# Shaping a helical minibinder against translationally-controlled tumor protein

The binder covered a surface of translationally-controlled tumor protein made largely of loops, with parts of helices and a strand alongside. This surface mixed nonpolar side chains with acidic groups and backbone atoms available for hydrogen bonding.

Target sequence: MIIYRDLISHDEMFSDIYKIREIADGLCLGVEGKMVSRTEGNIDDSLIGGNASAEGPEGEGTESIVVTGVDIVMNHHLQETSFTKEAYKKYIKDYMKSIKGKLEEQRPERVKPFMTGAAEQIKHILANFKNHQFFIGENMNPDGMVALLDYREDGVTPYVIFFKDGLEMEKC

The starting design was a 64-residue minibinder that met this surface with two helices.

Starting sequence: QTLEEQLAKVEAQLARFLRPHERRRRRRAAAGRGDEEADAEGVRKLREFFGATIDELRELIAQQ

Backbone model:
């Protein structure tokens, strides 16, 4: 089993149990998920951060709610965040600098391909900005990778997009 | 979804992110392991992370 961790935060982002495809000429991984609904009996703050139903829980005084969302997001406790287009530009500029610094230390041959490819991918993201939801790792480290949720042409199959150079693989 | 609804969502996300951070800080302080500079930096980073989005949404709302 391979676990993919955020290179910066070390948070578990996903594993090899999903269909993983390279996209953007190998710069990114597209990880296919499915929509799931779960009834949670013991609710804490980490579960509230998922795609919990906007409708209130049934039966005041119970400890259960219906949590609906993408299996990848729920399984790895990814935390939703939001951006305007300009705020995303600011975030991604700093993130690219951080990954560049890591690559300079660990894999210097990847610096130029990453910076060139990321600039192109960011143009694509900005051109289609309104169609994405954004997620970070379980521990909510603001320096970490923000992954993007999108849907296939069928409108119902979710996939999550990660920068490959922002991940470290762990064999378990 | 209105700009006001978007702003409320982002403000709720910031609050949600700050709650676990504040809980850990209090536990460390109670155990005598507090590090005030590190805790303040964590809060500052979270506020900066969300701040650009919050500020822009407030600006857009003011222009309506």
């Amino acid at each position: 089993m391979i676990i993919y961790r955020d290179l910066i935060s070390h948070d578990e982002m996903f594993s090899d149990i999903y269909k993983i495809r390279e996209i953007a000429d190998g710069l990114c991984l597209g990880v296919e998920g499915k929509m799931v609904s779960r009834t949670e009996g013991n609710i804490d703050d980490s579960l509230i951060g998922g795609n919990a139903s906007a409708e209130g829980p049934e039966g005041e005084g119970t400890e259960s709610i219906v949590v609906t969302g993408v299996d990848i997001v729920m399984n790895h406790h990814l935390q939703e965040t939001s951006f305007t287009k300009e705020a995303y530009k600011k975030y991604i500029k700093d993130y690219m600098k951080s990954i560049k610094g890591k690559l300079e230390e660990q894999r210097p041959e990847r610096v130029k391909p990453f910076m060139t490819g990321a600039a192109e991918q960011i143009k694509h993201i900005l051109a289609n900005f309104k169609n994405h939801q954004f997620f970070i790792g379980e521990n909510m480290n603001p320096d970490g990778m923000v992954a993007l949720l999108d849907y296939r042409e069928d409108g119902v199959t979710p996939y999550v997009i990660f920068f490959k150079d922002g991940l470290e693989m762990e064999k378990c | 979804q209105t700009l006001e609804e978007q702003l409320a969502k982002v403000e709720a996300q910031l609050a949600r992110f700050l709650r676990p951070h504040e809980r850990r800080r209090r536990r460390r302080a109670a155990a005598g392991r507090g590090d005030e500079e590190a805790d303040a930096e964590g809060v500052r980073k979270l506020r900066e992370f969300f701040g650009a989005t919050i500020d822009e949404l407030r600006e857009l709302i003011a222009q309506q």

All structures and outcomes here were computed, and none was confirmed by experiment. Each variant was made from, and compared with, the parent sequence, meaning the best design up to that point. Substitutions were always in the binder.

## 1. Arg23 to Leu and Phe49 to Leu

Leucine replaced both Arg23, which formed a salt bridge from helix 1 to target Asp45, and Phe49, which reached from helix 2 to target Thr81, Phe83, Tyr91, Pro142 and Val146. The variant was predicted to bind far worse and could not be placed reliably. Losing a well-surrounded aromatic ring was a plausible cause, but the two substitutions were not tested separately.

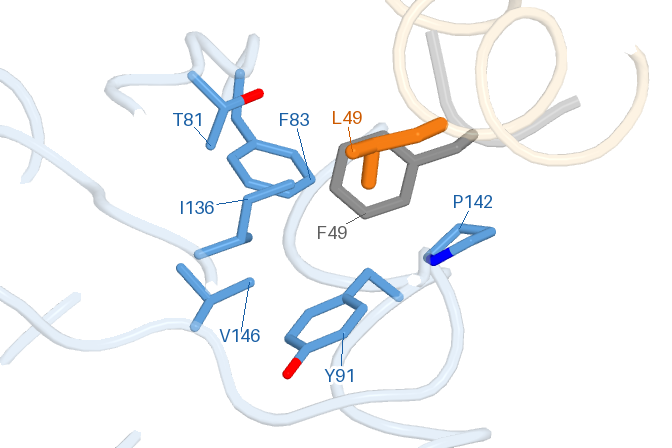
Phe49 to Leu, with the old side chain gray, the new one orange, and target residues including Phe83, Tyr91 and Pro142 blue. The close-ups each come from a single predicted structure, whose polar contacts are dashed; the discussion ignores those that don't recur across predictions.

## 2. Arg16 to His

Arg16, on helix 1, made hydrogen bonds to target Gln79 and the backbone of target Glu80. With histidine there, the design was predicted to bind better and became the parent sequence. His16 kept the bond to Gln79, gave up the other, and packed against target Asp45 and Ser46. A compact polar ring probably suited this spot by combining packing with hydrogen bonding.

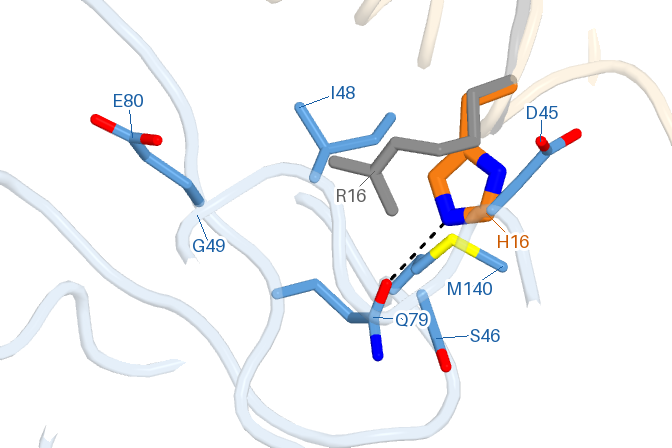
Arg16 to His, near target Asp45, Ser46, Gln79 and Glu80.

## 3. Pro20 to Ala

Pro20 lay within helix 1, against target Met140. The alanine variant was predicted to bind better and was carried forward. Ala20 still touched Met140, while binder His16 gained contact with that methionine and binder Arg24 gained a hydrogen bond to the backbone of target Asn139. Proline lacks the amide hydrogen used in helical bonding, so its removal may have let the helix settle more favorably.

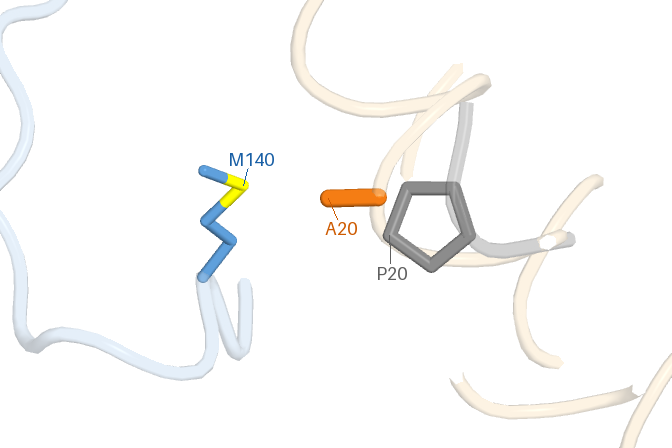
Pro20 to Ala, beside target Met140.

## 4. Val43 to Ala and Glu56 to Gln

Both substitutions fell in helix 2, where Val43 had no consistent target contact and Glu56 packed against and hydrogen-bonded to target Thr84. Together they gave a design predicted to bind worse. Gln56 kept both interactions and also touched target Glu86, and Ala43 remained without a steady partner. Binder Lys45, however, lost its packing against target Asp143. The contacts did not reveal which substitution was responsible.

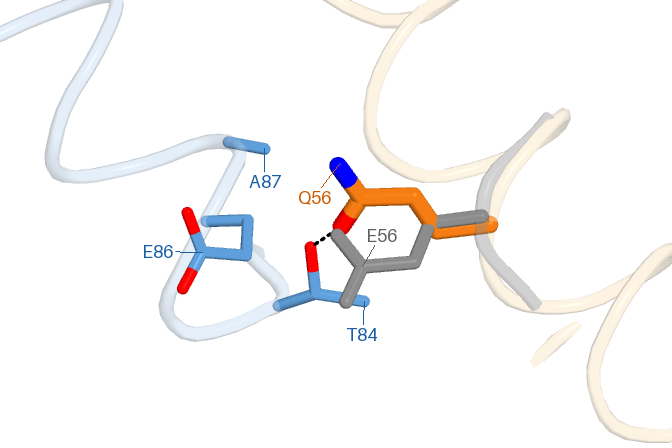
Glu56 to Gln, with target Thr84, Glu86 and Ala87.

## 5. Gln13 to Lys

Gln13, on helix 1, rested against target Thr81 and hydrogen-bonded to both the backbone and side chain of target Ser82. Lysine made predicted binding far worse, leaving the binder's position uncertain. A glutamine amide can both donate and accept hydrogen bonds, whereas lysine's charged tip only donates, which may have broken the pairing.

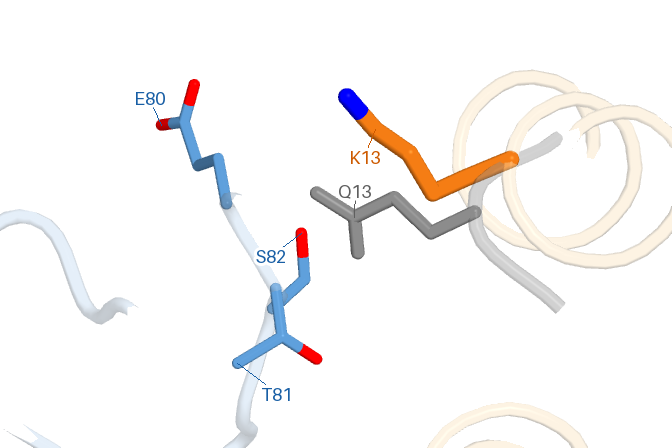
Gln13 to Lys, facing target Glu80, Thr81 and Ser82.

## 6. Leu46 to Glu

Leu46, on helix 2, packed against target Pro142. The glutamate variant was predicted to bind far worse. Glu46 still reached the proline, so the likely problem was chemical: a carboxylate pressed against a nonpolar ring sheds water without gaining a partner for its charge.

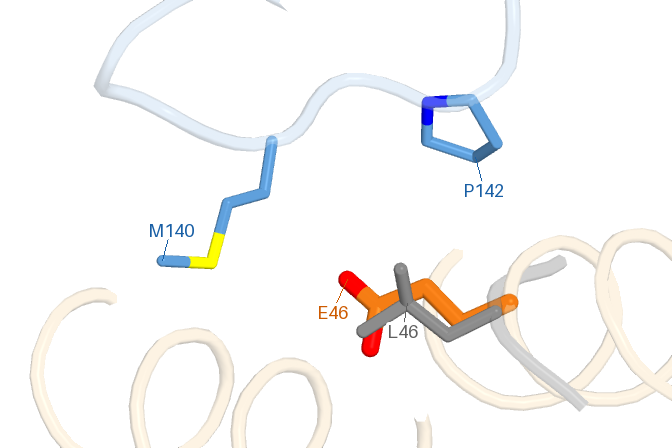
Leu46 to Glu, near target Met140 and Pro142.

## 7. Arg24 to Phe

From helix 1, Arg24 lay against target Asn139 and hydrogen-bonded to its backbone. With phenylalanine in its place, the design was predicted to bind far worse, and no dependable complex emerged. The ring could not supply that hydrogen bond, suggesting that this polar contact mattered.

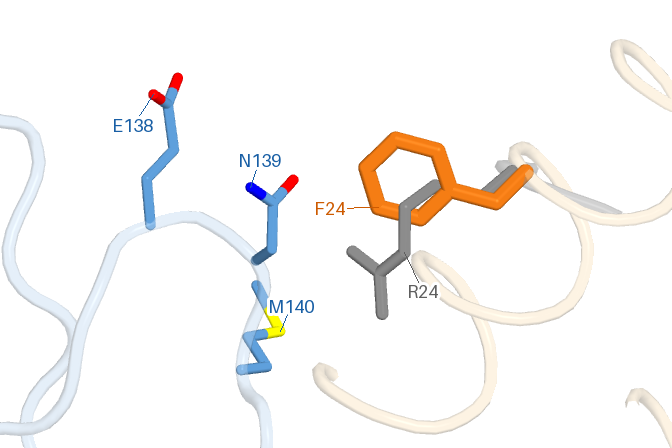
Arg24 to Phe, beside target Glu138, Asn139 and Met140.

## 8. Gln13 to His and Phe17 to Met

On helix 1, Gln13 engaged target Thr81 and Ser82, and Phe17, a turn away, packed against target Gln79, Ile136 and Met140. The double variant was predicted to bind far worse. Its placement was too uncertain to assign contacts. Altered hydrogen-bond geometry, loss of the flat phenyl surface, or both could have been responsible.

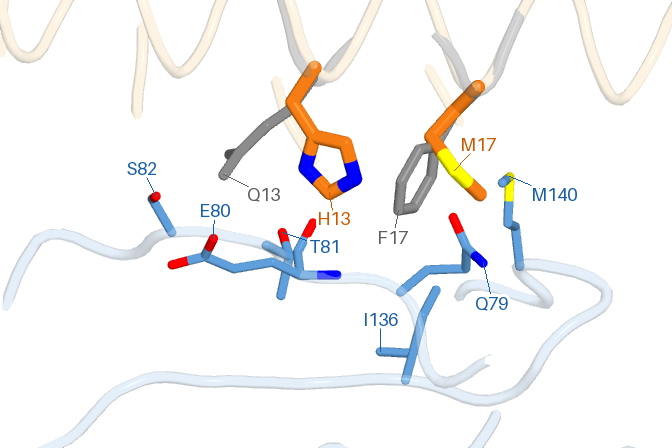
Gln13 to His and Phe17 to Met, laid onto the earlier design's pose, with target Gln79, Ser82, Ile136 and Met140.

## 9. Ala52 to Pro

Ala52, on helix 2, touched target Ala87. Proline left predicted binding about the same, so the parent sequence was retained. Pro52 contacted target Lys90 as well as Ala87, and this added packing may have offset the usual cost of proline in a helix.

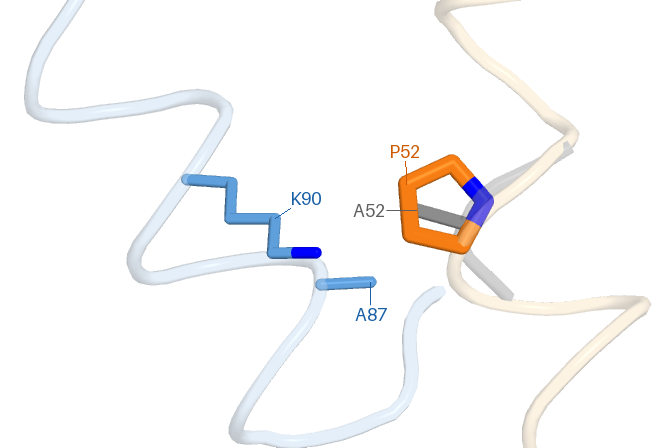
Ala52 to Pro, next to target Ala87 and Lys90.

## 10. Gly42 to Arg

Gly42, on helix 2, had no lasting contact with the target. The arginine variant was predicted to bind about as well as the parent sequence and was not kept. Arg42 reached target Asn141 and Pro142, but restraining a long, flexible side chain perhaps cost as much as this packing returned.

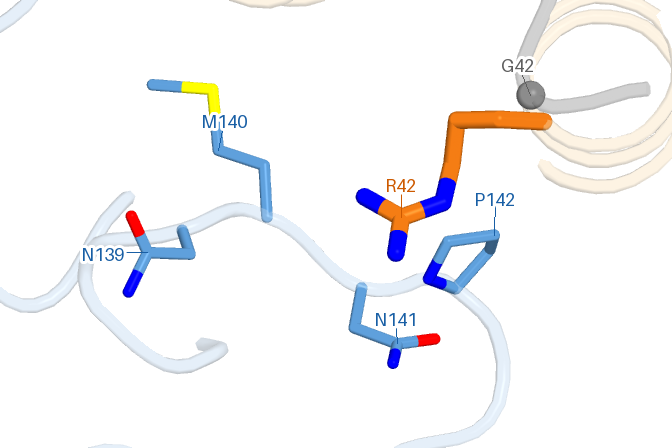
Gly42 to Arg, near target Asn141 and Pro142.

## 11. Thr53 to Ile

Thr53, on helix 2, sat against target Phe83. Predicted binding was far worse with isoleucine, and the binder found no well-defined position. Although isoleucine often suits an aromatic neighbor, its extra bulk may not have fitted here, or the threonine hydroxyl had a role that the contacts did not show.

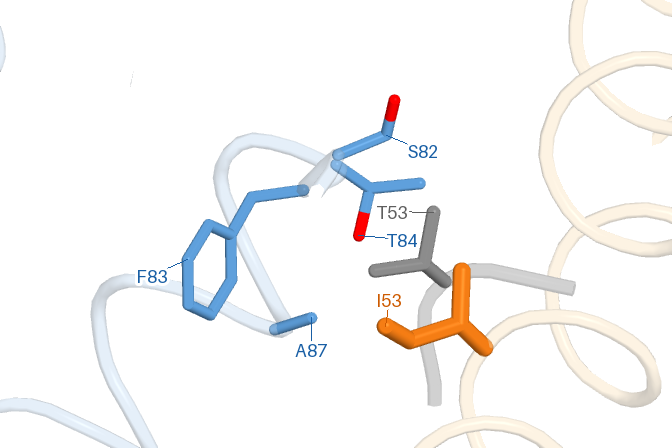
Thr53 to Ile, with target Ser82, Phe83, Thr84 and Ala87.

## 12. Glu56 to Ile

Isoleucine replaced Glu56, the helix 2 residue that touched and hydrogen-bonded to target Thr84. This variant was predicted to bind far worse, with no trustworthy arrangement of the two chains. Unlike glutamate or the glutamine tried earlier, isoleucine has no side-chain hydrogen-bonding group, which probably left the threonine without its partner.

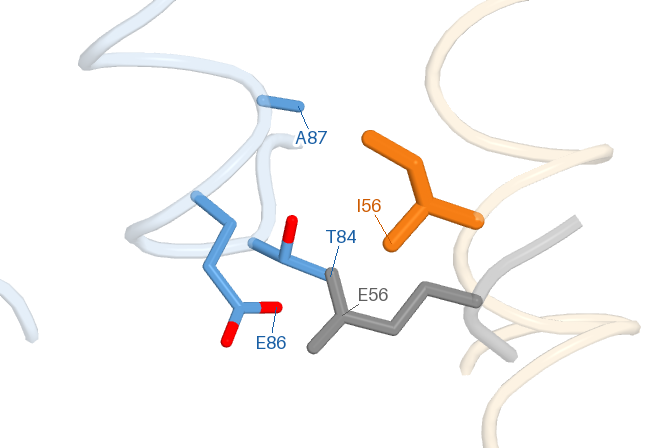
Glu56 to Ile, beside target Thr84, Glu86 and Ala87.

## 13. Gln13 to Met

Gln13, the partner of target Thr81 and Ser82, was changed to the similarly sized methionine. The design was predicted to bind far worse. Met13 packed along target Glu80, Thr81 and Ser82 but made neither hydrogen bond, and binder Lys9 lost its salt bridge to Glu80. Filling the space apparently could not replace the amide's bonding.

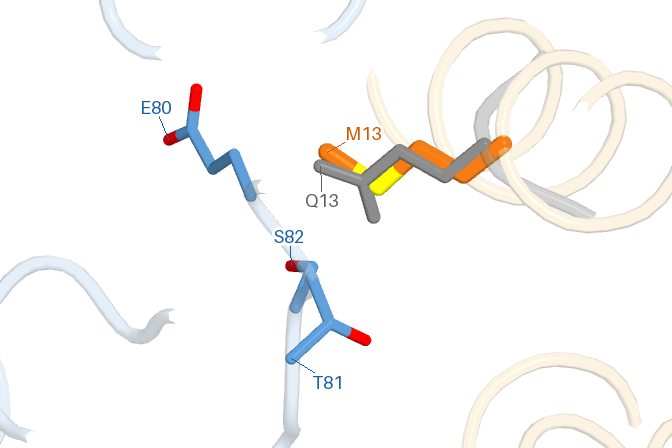
Gln13 to Met, with target Glu80, Thr81 and Ser82.

## 14. Ala52 to Pro and Ile54 to Leu

On helix 2, Ala52 touched target Ala87, while Ile54 had no regular target partner. Carrying both substitutions, the variant was predicted to bind better and became the parent sequence. Pro52 again met target Ala87 and Lys90, and Leu54 made no steady target contact. Since proline alone had been neutral, the gain pointed to Leu54, by itself or together with Pro52. The interface contacts did not explain it.

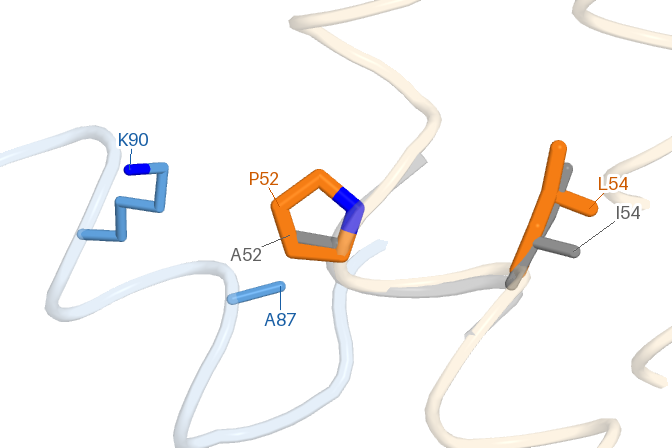
Ala52 to Pro and Ile54 to Leu, with target Ala87 and Lys90.

## 15. Leu46 to Trp

Tryptophan took the place of Leu46, against target Pro142. The result was predicted to bind far worse. Trp46 spread over target Ile136, Met140, Asn141 and Pro142 and hydrogen-bonded to the Met140 backbone, while binder Phe17 and Lys45 gained contacts with target Thr81 and Pro142, respectively.

However, binder Arg24 no longer packed against target Asn139, nor binder Phe49 against target Val146. The large indole may have won its contacts by disturbing a better fit elsewhere.

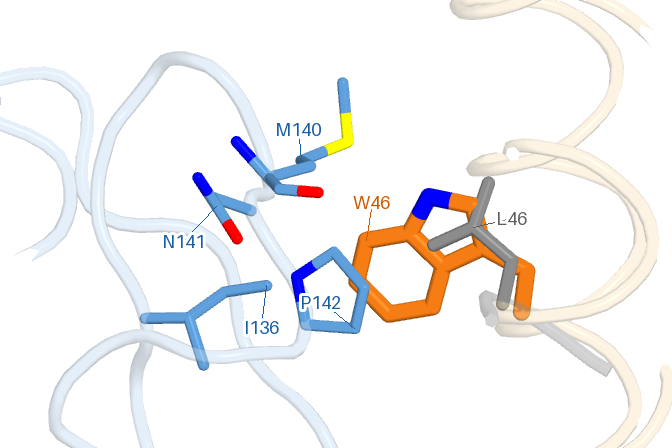
Leu46 to Trp, among target Ile136, Met140, Asn141 and Pro142.

## 16. Lys45 to Arg

Lys45, on helix 2, packed against target Asp143 and formed a salt bridge with it. Predicted binding was essentially unchanged with arginine, and lysine stayed. Arg45 preserved the salt bridge without the packing, suggesting that charge mattered more than shape here.

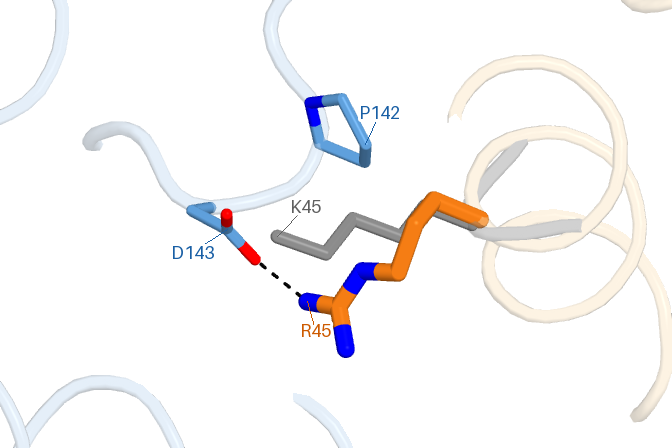
Lys45 to Arg, near target Pro142 and Asp143.

## 17. Pro52 to Met

Pro52 rested against target Ala87 and Lys90. Exchanging it for methionine gave a variant predicted to bind far worse, whose position on the target was unresolved. Alanine and proline had both been accommodated, so the longer side chain probably lacked room.

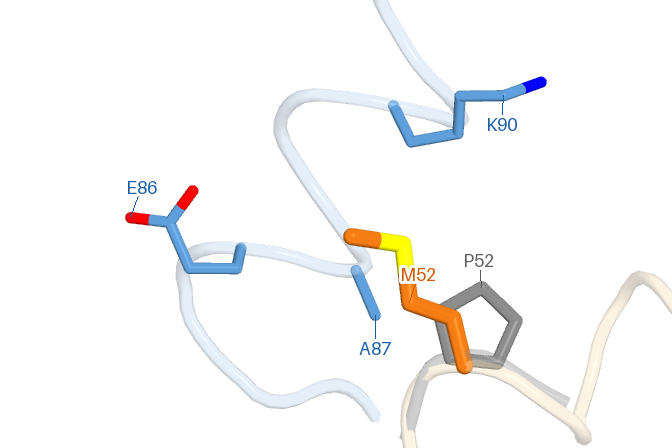
Pro52 to Met, facing target Glu86, Ala87 and Lys90.

## 18. His16 to Phe and Lys45 to Tyr

His16 touched target Asp45, Ser46 and Met140 and hydrogen-bonded to target Gln79, while Lys45 paired with target Asp143. With both replaced, the design was predicted to bind far worse, and its contacts could not be read reliably. Phenylalanine could not make the hydrogen bond, nor tyrosine the salt bridge, and either loss may have contributed.

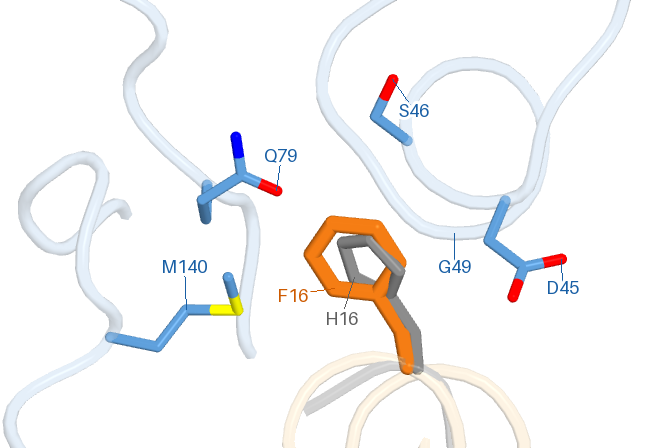
His16 to Phe, laid onto the earlier design's pose, with target Asp45, Ser46, Gln79 and Met140.

## What the predictions favored

The best design was variant 14, predicted to bind far better than the start. It carried Arg16 to His, Pro20 to Ala, Ala52 to Pro and Ile54 to Leu.

Final sequence: QTLEEQLAKVEAQLAHFLRAHERRRRRRAAAGRGDEEADAEGVRKLREFFGPTLDELRELIAQQ

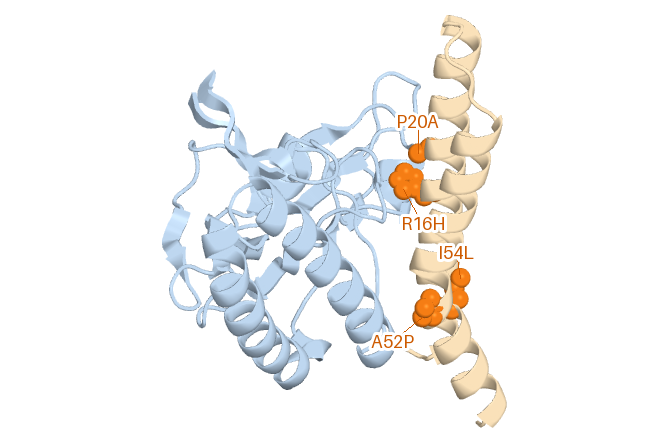
The final complex, with the target pale blue, the binder pale orange, and side chains that differ from the start as orange spheres.

The predictions favored a nonpolar center of well-matched size. Binder Phe49 lay among target Thr81, Phe83, Tyr91, Pro142 and Val146, and binder Phe17 covered target Ile136 and Met140, although neither ring was substituted alone. Binder position 46 did best with leucine against target Pro142, and positions 20, 52 and 53 with small residues: alanine, proline or alanine, and threonine, respectively.

Around this center, the favored binder residues were specific polar partners: Gln13 for target Ser82, His16 for target Gln79, Arg24 for the backbone of target Asn139, and Glu56 for target Thr84. Binder Lys9, Arg19 and Lys45 formed salt bridges with target Glu80, Asp45 and Asp143, respectively, and arginine served about equally at position 45.

The predictions argued against replacing the Gln13 amide, exchanging hydrogen-bonding side chains for nonpolar ones, keeping proline at position 20, placing a negative charge at 46, or adding much bulk at 46, 52 or 53. They favored side chains that matched the local space and chemistry over those that simply touched more of the target.